# Reading an antibody interface with ribosomal protein bS6

The target is small ribosomal subunit protein bS6 from Candidatus Saccharibacteria: MEYELTVLIHPDLESDLEKPLTKVRELIKSTGGTIKNEDVWGKKKLAYRIKKEDFAVYVCFEVELPADAPLKISNTLNITDEVLRYLLVKVDEKERKALAAAKKNAGEDSEEE

The starting binder is an antibody Fv: VH: EVQLLESGGGLVQPGGSLRLSCAASGFSFRVYRMSWVRQAPGKGLEWVSAIDGRDGSTYYADSVKGRFTISRDNSKNTLYLQMNSLRAEDTAVYYCAKSDFPALYWGQGTLVTVSS VL: DIQMTQSPSSLSASVGDRVTITCRASQSIIFALNWYQQKPGKAPKLLIYAADILESGVPSRFSGSGSGTDFTLTISSLQPEDFATYYCQQGKDTTSLTFGQGTKVEIK

Predicted structure:
């Protein structure tokens, strides 16, 4: 089952993201998951404060998870100090195809232009 | 590196009060949950209290609820434990600990002795 | 509360022996299991976190295994400096942390 996991990392950790990212990667692996893609979107201003922070570092993971992994990941991320917030969303077949098409178009535009 | 230095321990009579401090350095203090863990002489480790770095939520073991108050000052990178109504069974080495899920990183401890 | 039960409470072993310590959680903690070493008069020192990840600077003779409720610390060849008390600790429920009662490893 494919999922998209977005994590919002505490902005104080921007200069040392490897530690919190290693925690997220090991969590996914330990639940039987596979990381298909990891994309650091960078530090962004939040639309509203989260846990007294005005900014977060956004990181997006594309993952393949067994049936019991989503609950384990959610429970663990809720208690992970470096993670201000996360969003774990199941990707259905129609949305997966749209995401793949969007990625292909972005790559083609970048190369041709 | 992470450094945690506890202070404020000492000898106190039953019913007395003490305030413990923990000076922290080498990490982004306000990010992390901080804890107090104690160890009575010759005994195992007992969690006492914790305070969240992000929202300041506090948690206490039943044995200390209503008597101990955990607090932190993020501007000074310092964790505190106010201990009131002390009892002989509170005699222990008190460790400051940084929570770094899934683990704890420990200070050197400060001894509290509650005795007549 | 998540209760942690260590076995054995103590053991005697010789240098070079393989030592195994077990820890059982009263409910699943996934991989949120840590192992600490404590020598007399010293603070506990982290050995292994997330069940099987060695902390930096910890000798490779230490290993951890397990997930869910059952976990094991193994010392493949006991050294003189490994005589200490070992604690497991669950980190899943951060509102009420719990430790195992400890396993004292003594020289035979």
């Amino acid at each position: 089952m494919e999922y998209e996991l977005t994590v919002l990392i505490h902005p104080d950790l921007e200069s040392d993201l490897e530690k919190p990212l290693t925690k997220v990667r090991e969590l996914i692996k330990s639940t039987g998951g596979t990381i298909k893609n990891e994309d650091v979107w960078g530090k962004k201003k939040l639309a509203y404060r989260i846990k007294k922070e005005d900014f977060a570092v956004y990181v997006c993971f594309e993952v393949e998870l067994p049936a019991d992994a989503p609950l384990k990941i959610s429970n663990t991320l809720n208690i992970t100090d470096e993670v201000l917030r996360y969003l774990l969303v199941k990707v259905d077949e129609k949305e997966r195809k749209a995401l793949a098409a969007a990625k292909k178009n972005a790559g083609e535009d970048s190369e041709e232009e | 590196e992470v450094q945690l230095l506890e202070s404020g321990g000492g000898l106190v009579q039953p019913g007395g009060s003490l305030r413990l401090s923990c000076a922290a350095s080498g990490f982004s203090f306000r990010v992390y949950r901080m804890s107090w863990v104690r160890q009575a002489p010759g005994k195992g480790l007992e969690w006492v209290s914790a305070i969240d770095g992000r929202d300041g939520s506090t948690y206490y073991a039943d044995s200390v609820k209503g008597r101990f108050t955990i607090s932190r000052d993020n501007s000074k990178n310092t964790l505190y434990l106010q201990m009131n109504s002390l009892r002989a069974e509170d005699t222990a080495v008190y460790y400051c600990a940084k929570s770094d899920f899934p683990a704890l990183y420990w200070g050197q401890g400060t001894l509290v002795t509650v005795s007549s | 509360d998540i209760q942690m039960t260590q076995s054995p409470s103590s053991l005697s072993a010789s240098v070079g022996d393989r030592v195994t310590i077990t820890c059982r959680a009263s409910q699943s903690i996934i991989f949120a299991l840590n192992w600490y070493q404590q020598k007399p008069g010293k603070a506990p020192k982290l050995l292994i976190y997330a069940a099987d990840i060695l902390e930096s600077g910890v000798p490779s003779r230490f290993s951890g295994s397990g997930s869910g409720t059952d976990f094991t610390l193994t010392i493949s060849s006991l050294q003189p400096e490994d005589f200490a008390t070992y604690y497991c600790q669950q980190g899943k429920d951060t509102t009420s942390l719990t430790f195992g009662q400890g396993t004292k490893v003594e020289i035979k």

Numbering runs sequentially along each chain. Antibody residues are marked heavy or light, and all others belong to the target.

The site mixes charge with hydrophobic surface. Acidic D12, E53, D81 and E82 share it with basic K19, K23 and K51, while T76 and I79 offer a helical patch for packing. All structures and outcomes here come from computer modelling, with nothing measured at the bench. Each mutant is built on the current lead, initially the starting Fv, and compared with it.

## The heavy loops around D81 and E82

What happens with heavy V31S/Y32R and light K92V? The mutant scores far below the lead, and its placement on the target is uncertain. In the lead's CDR-H1, heavy V31 rests against H10 and L13, while heavy Y32 lies against D81 and E82 and hydrogen-bonds to the latter. Light K92 only grazes I79. Arginine might seem suited to an acidic loop, but its charge may not repay the lost packing.

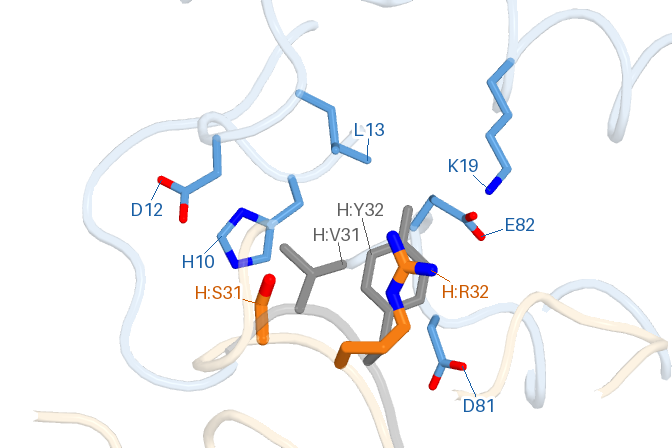
Heavy V31S/Y32R laid onto the earlier pose near H10, L13, D81 and E82, with old side chains gray, new ones orange and target residues blue. The close-ups each come from a single predicted structure, whose polar contacts are dashed; some don't hold up in repeat predictions, and the text doesn't count them.

How does heavy Y32G/R54I with light G91F fare? Predicted affinity is much lower, and no reliable pose emerges. Glycine removes the ring beside E82. Isoleucine cannot reproduce the hydrogen bonds from heavy R54, in CDR-H2, to the backbone of T80, D81 and V83. Light G91F adds bulk near I79. Any of the three could contribute.

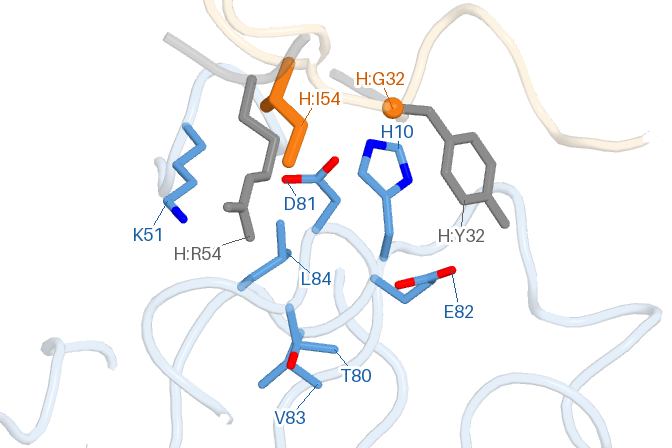
Heavy R54I and Y32G with target K51, T80, D81, E82 and V83.

What about heavy R33Q/D52E with light I53T? It scores below the lead. Heavy Q33 makes a backbone hydrogen bond to D81, which the arginine only brushed, and heavy E52 no longer holds a negative charge near that acid. Light position 53 has no steady contact either way. These shifts look harmless or helpful, so the contacts do not explain the drop.

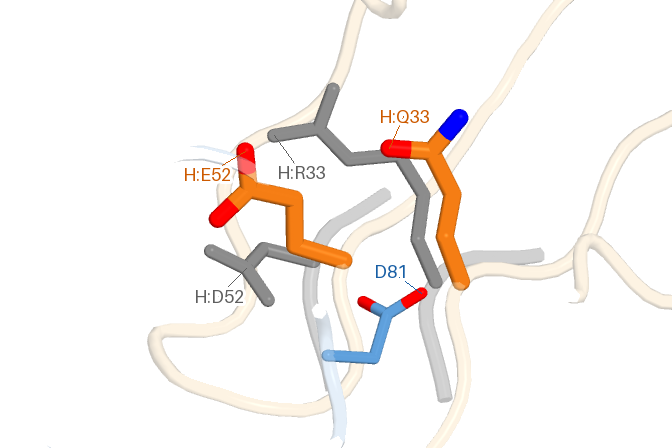
Heavy R33Q/D52E with target D81.

Where does heavy V31L/Y32P/R54Y land? It falls far below the lead, without a dependable pose. Leucine enlarges the side chain facing H10 and L13, proline removes the hydroxyl that bonded to E82, and tyrosine replaces the arginine that reached the target backbone. Every mutant so far that replaces heavy Y32 has lost its pose, which suggests that this ring matters, although none isolates it.

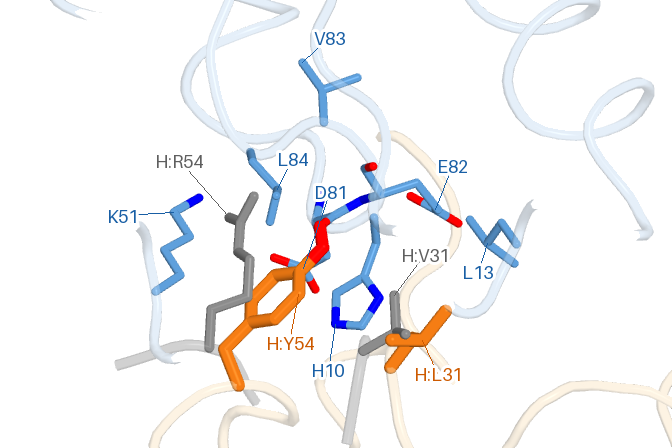
Heavy R54Y and V31L with target H10, L13, K51 and D81.

What does heavy S28G/D100A/F101Y do? It scores about level with the lead, which stays in place. In CDR-H3, heavy D100A gives up salt bridges to K19 and K23 but also removes a charge close to E82, and its backbone now bonds to K23. Heavy Y101 covers T76 and I79 as phenylalanine did, and heavy S28 had little contact to lose. Losses and gains may cancel.

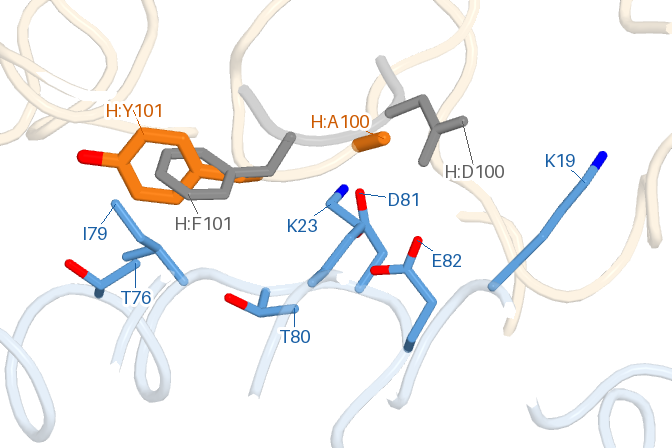
Heavy D100A/F101Y with target K19, K23, T76, I79 and E82.

And heavy R54Y with light D52N/K92Y? Predicted affinity is higher, and this mutant becomes the current lead, carrying all three changes forward. Heavy Y54 gives up arginine's bonds to the target backbone but still lies against K51, now without pairing two positive charges. Light N52 has no steady contact, and light Y92 only skims N75 and I79.

Relief of repulsion is a plausible reason, though credit cannot be assigned to one change. The result also hints that the earlier mutant containing heavy R54Y suffered from its CDR-H1 changes.

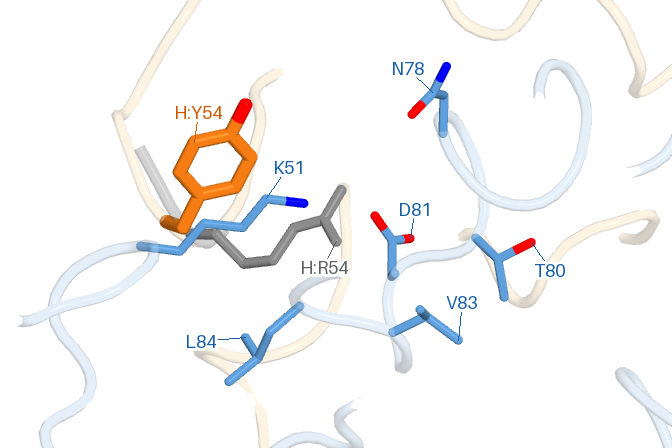
Heavy R54Y with target K51, T80, D81, V83 and L84.

## The L13 edge and the helix around I79

What comes of heavy S28Y alone? The mutant scores below the lead. Serine hardly reached D12 and L13, whereas tyrosine settles against L13 and hydrogen-bonds to S15. The contacts leave the loss unexplained, a reminder that touching more of the target need not raise predicted affinity.

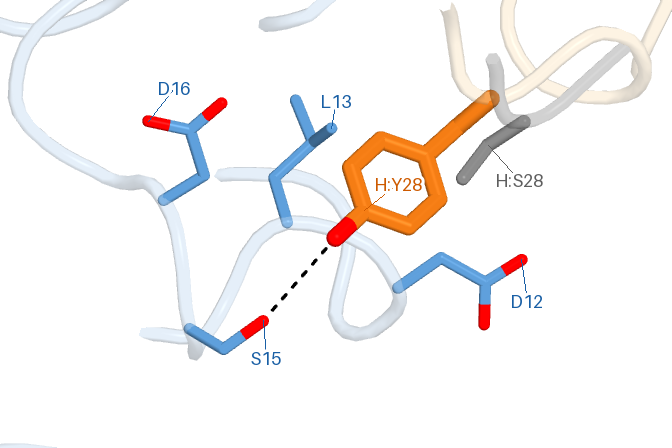
Heavy S28Y with target D12, L13, S15 and D16.

How does heavy F101T with light I53L/Y92P compare? Its predicted affinity is lower. Heavy T101 touches I79 and T80 and bonds to the I79 backbone, but loses the ring's contact with T76. The side chain at light position 53 moves from E26 to K72, and light P92 meets I79. Elsewhere, light I30 leaves K72 and light F31 leaves L27. The rearranged packing may fit the helices less well.

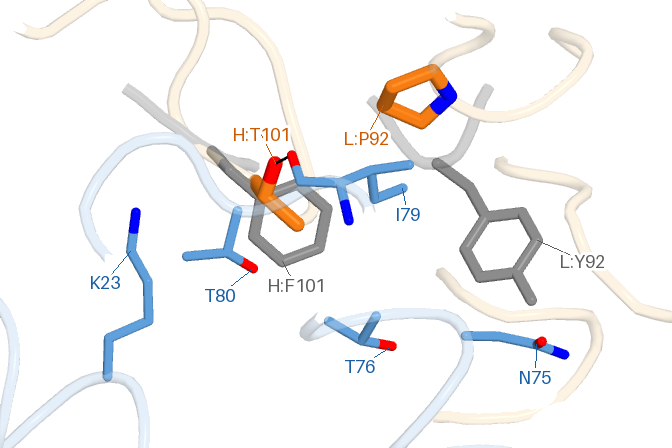
Heavy F101T and light Y92P with target K23, N75, T76, I79 and T80.

What follows from light G91D, in CDR-L3? It scores far above the lead and takes its place. Aspartate, like glycine, only grazes I79, so the visible differences lie elsewhere. Heavy V31 gains contact with D12, and heavy S99 hydrogen-bonds to D81, while heavy Y32 loses its bond to E82.

Heavy F101 leaves I79 and trades its backbone bond to K23 for packing. Its ring now sits among K23, V24, L27, T76 and T80, with its backbone bonded to E82. The gain probably reflects this reseating into a largely nonpolar pocket, though the contacts do not show how the aspartate brings it about.

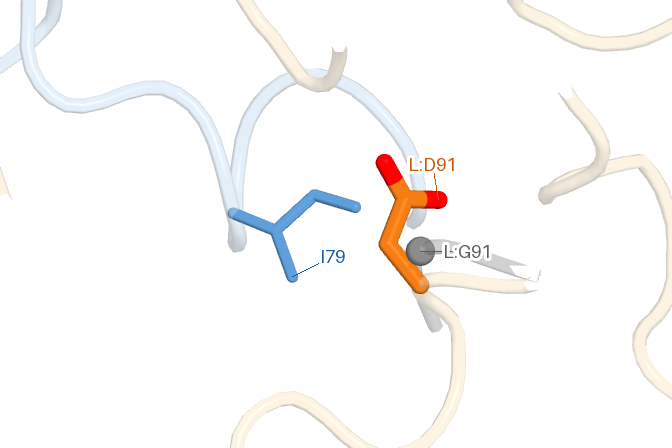
Light G91D beside target I79, with the old binder laid onto the new pose.

## CDR-H3 and its neighbouring loops

What is the effect of heavy R30Y/S99G/F101Y? Predicted affinity is far lower, and the complex has no trustworthy pose. The changes remove the charge with which heavy R30 bridged D12 and E53, delete the serine hydroxyl bonded to D81, and add a hydroxyl to the ring beside V24 and L27. Each is a plausible cost.

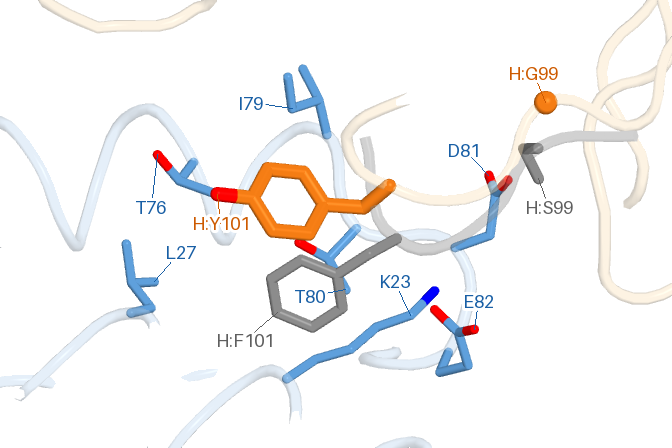
Heavy S99G/F101Y with target K23, L27, T76, T80 and D81.

What if heavy S99G/F101Y comes with light F31K instead? This mutant also scores far below the lead. Heavy G99 loses the bond to D81, and heavy Y101 lies on T76 and I79, away from V24 and L27. In CDR-L1, light K31 loses phenylalanine's contact with K72, perhaps through repulsion. Heavy F101Y appeared tolerable before the ring was reseated, so its hydroxyl may suit the old position better than the pocket, but the accompanying changes prevent a firm conclusion.

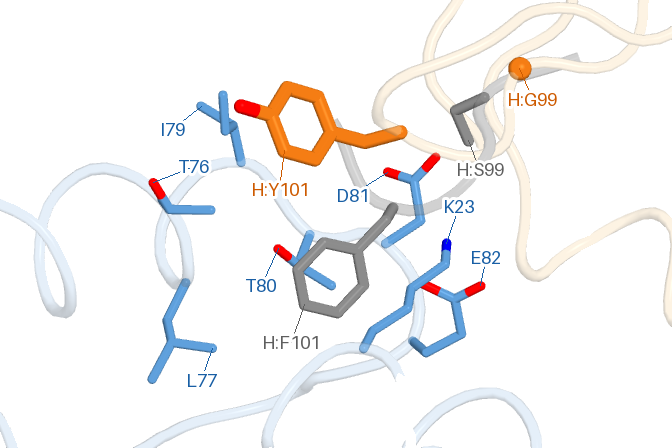
Heavy S99G/F101Y with target K23, T76, I79, D81 and E82.

How do heavy S28A and light F31P/D91L play out? Together they leave predicted affinity much lower. Alanine loses the hydrogen bond that heavy S28 makes to D12 in this lead, and light P31 no longer reaches K72. Light L91 merely brushes I79, yet heavy F101 returns to I79 and heavy S99 releases D81. That reversal fits the idea that light D91 supports the newer seating.

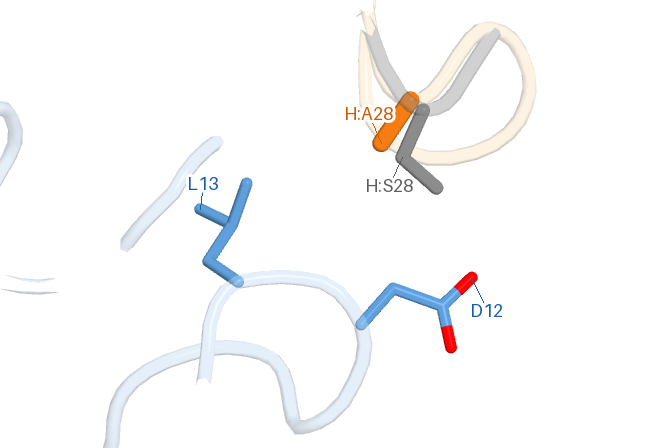
Heavy S28A with target D12 and L13.

## The helical face from K23 to I79

What does light T94H bring to CDR-L3? It scores far below the lead. Threonine sits against I79, while the larger histidine hardly touches it. Heavy F101 also loses its packing with K23 and V24, and heavy V31 leaves D12. A compact side chain here seems to help position the heavy loops as well.

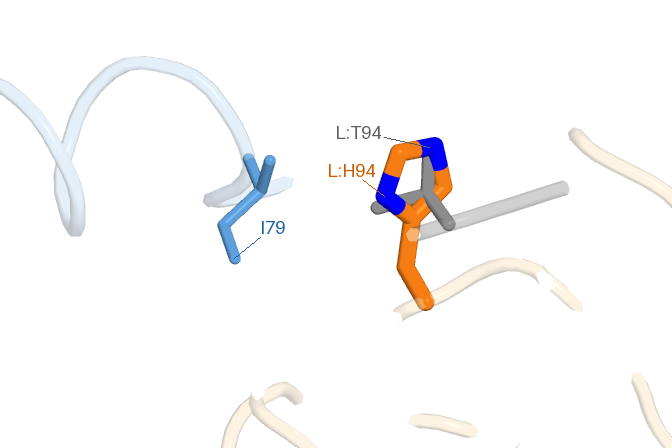
Light T94H with target I79.

How does the framework change light Y49Q turn out? Predicted affinity drops sharply. Tyrosine lies against K23, whose long hydrocarbon stem suits an aromatic face, but glutamine finds no lasting contact. Heavy F101 also loses V24 and its backbone bond to E82. This framework ring appears to be a working part of the interface.

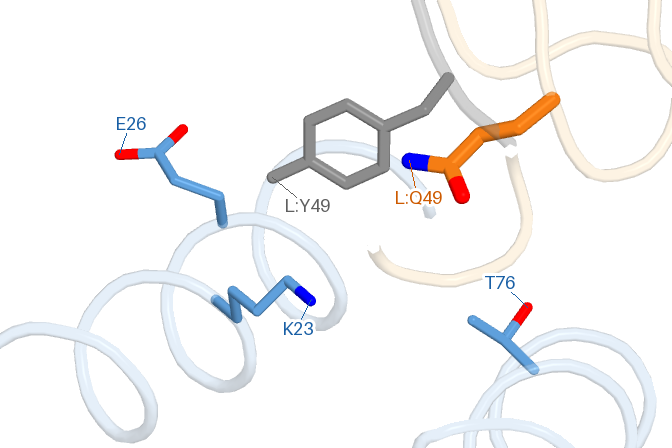
Light Y49Q with target K23, E26 and T76.

What happens when the change is heavy F101R? The mutant ends up far below the lead. Arginine forms a salt bridge with D81 and contacts I79, but abandons the packing among K23, V24, L27, T76 and T80. Light E55 also loses its salt bridge to K23, and light T94 leaves I79. The new charge pair apparently cannot replace a well-seated hydrophobic ring.

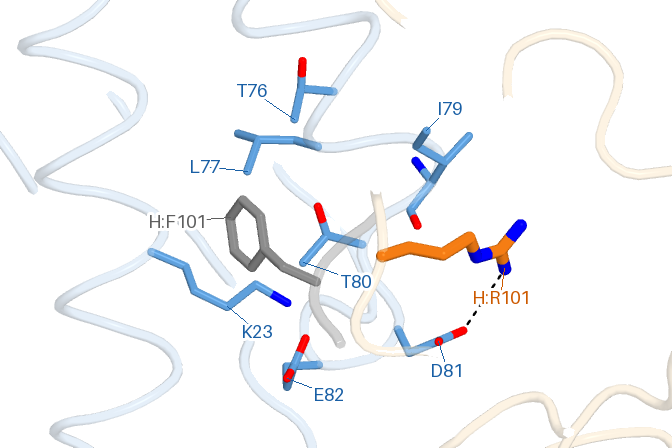
Heavy F101R with target K23, T76, I79, T80 and D81.

Where does heavy D55S with light F31W/N52E stand? Its predicted affinity is much lower, with no clear placement on the target. In the lead, heavy D55 only grazes K52, whereas light F31 rests on K72 and light N52, in CDR-L2, hydrogen-bonds to K72 and the S30 backbone. Tryptophan may crowd this spot, and glutamate lacks asparagine's hydrogen-bond donor, but their effects cannot be separated.

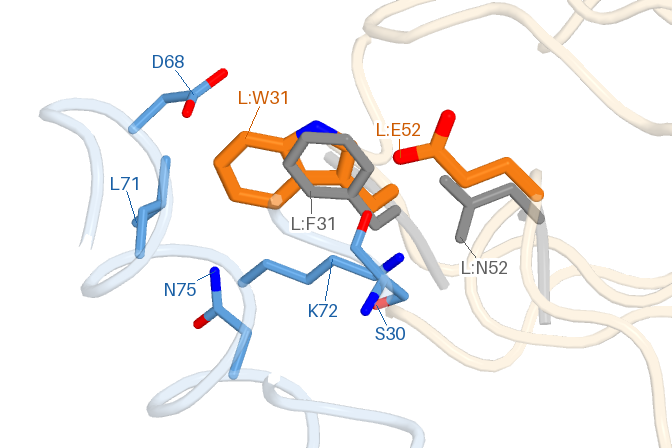
Light F31W/N52E laid onto the earlier pose near target S30, L71, K72 and N75.

## The whole interface

The best design carries heavy R54Y and light D52N/G91D/K92Y, and it scores far above the start.

Its sequence is: VH: EVQLLESGGGLVQPGGSLRLSCAASGFSFRVYRMSWVRQAPGKGLEWVSAIDGYDGSTYYADSVKGRFTISRDNSKNTLYLQMNSLRAEDTAVYYCAKSDFPALYWGQGTLVTVSS VL: DIQMTQSPSSLSASVGDRVTITCRASQSIIFALNWYQQKPGKAPKLLIYAANILESGVPSRFSGSGSGTDFTLTISSLQPEDFATYYCQQDYDTTSLTFGQGTKVEIK

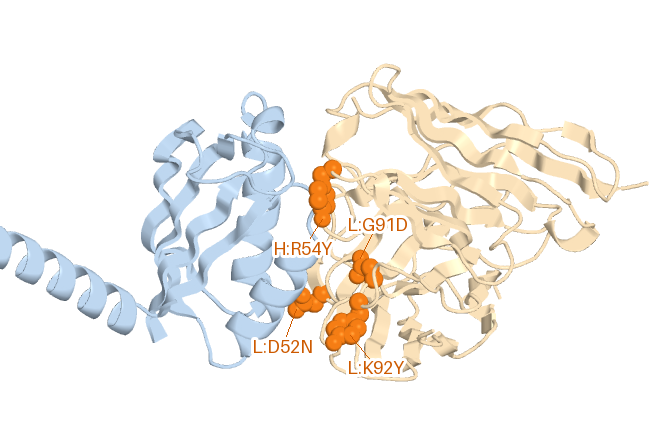
The final complex, with the target pale blue, the binder pale orange and side chains that differ from the start as orange spheres.

On the helical face, the predictions favor phenylalanine at heavy 101, seated among K23, V24, L27, T76 and T80. They also favor an aromatic light Y49 against K23, a compact light T94 against I79, and aspartate at light 91, which seems to act indirectly. Single changes support each of these choices.

The evidence elsewhere comes from combined changes and is less certain. Along the acidic surface, it points to a positive heavy R30 for D12 and E53, a small hydrophobic heavy V31 by H10, an aromatic heavy Y32 on E82, and the hydroxyl of heavy S99 for D81. Beside K51 and K72, it points to uncharged partners: heavy Y54 for the former, and light F31 and light N52 for the latter.

The predictions argue against a large ring at heavy 28, a positive charge at heavy 101, and giving up fitted aromatic packing simply to add a hydrogen bond or salt bridge.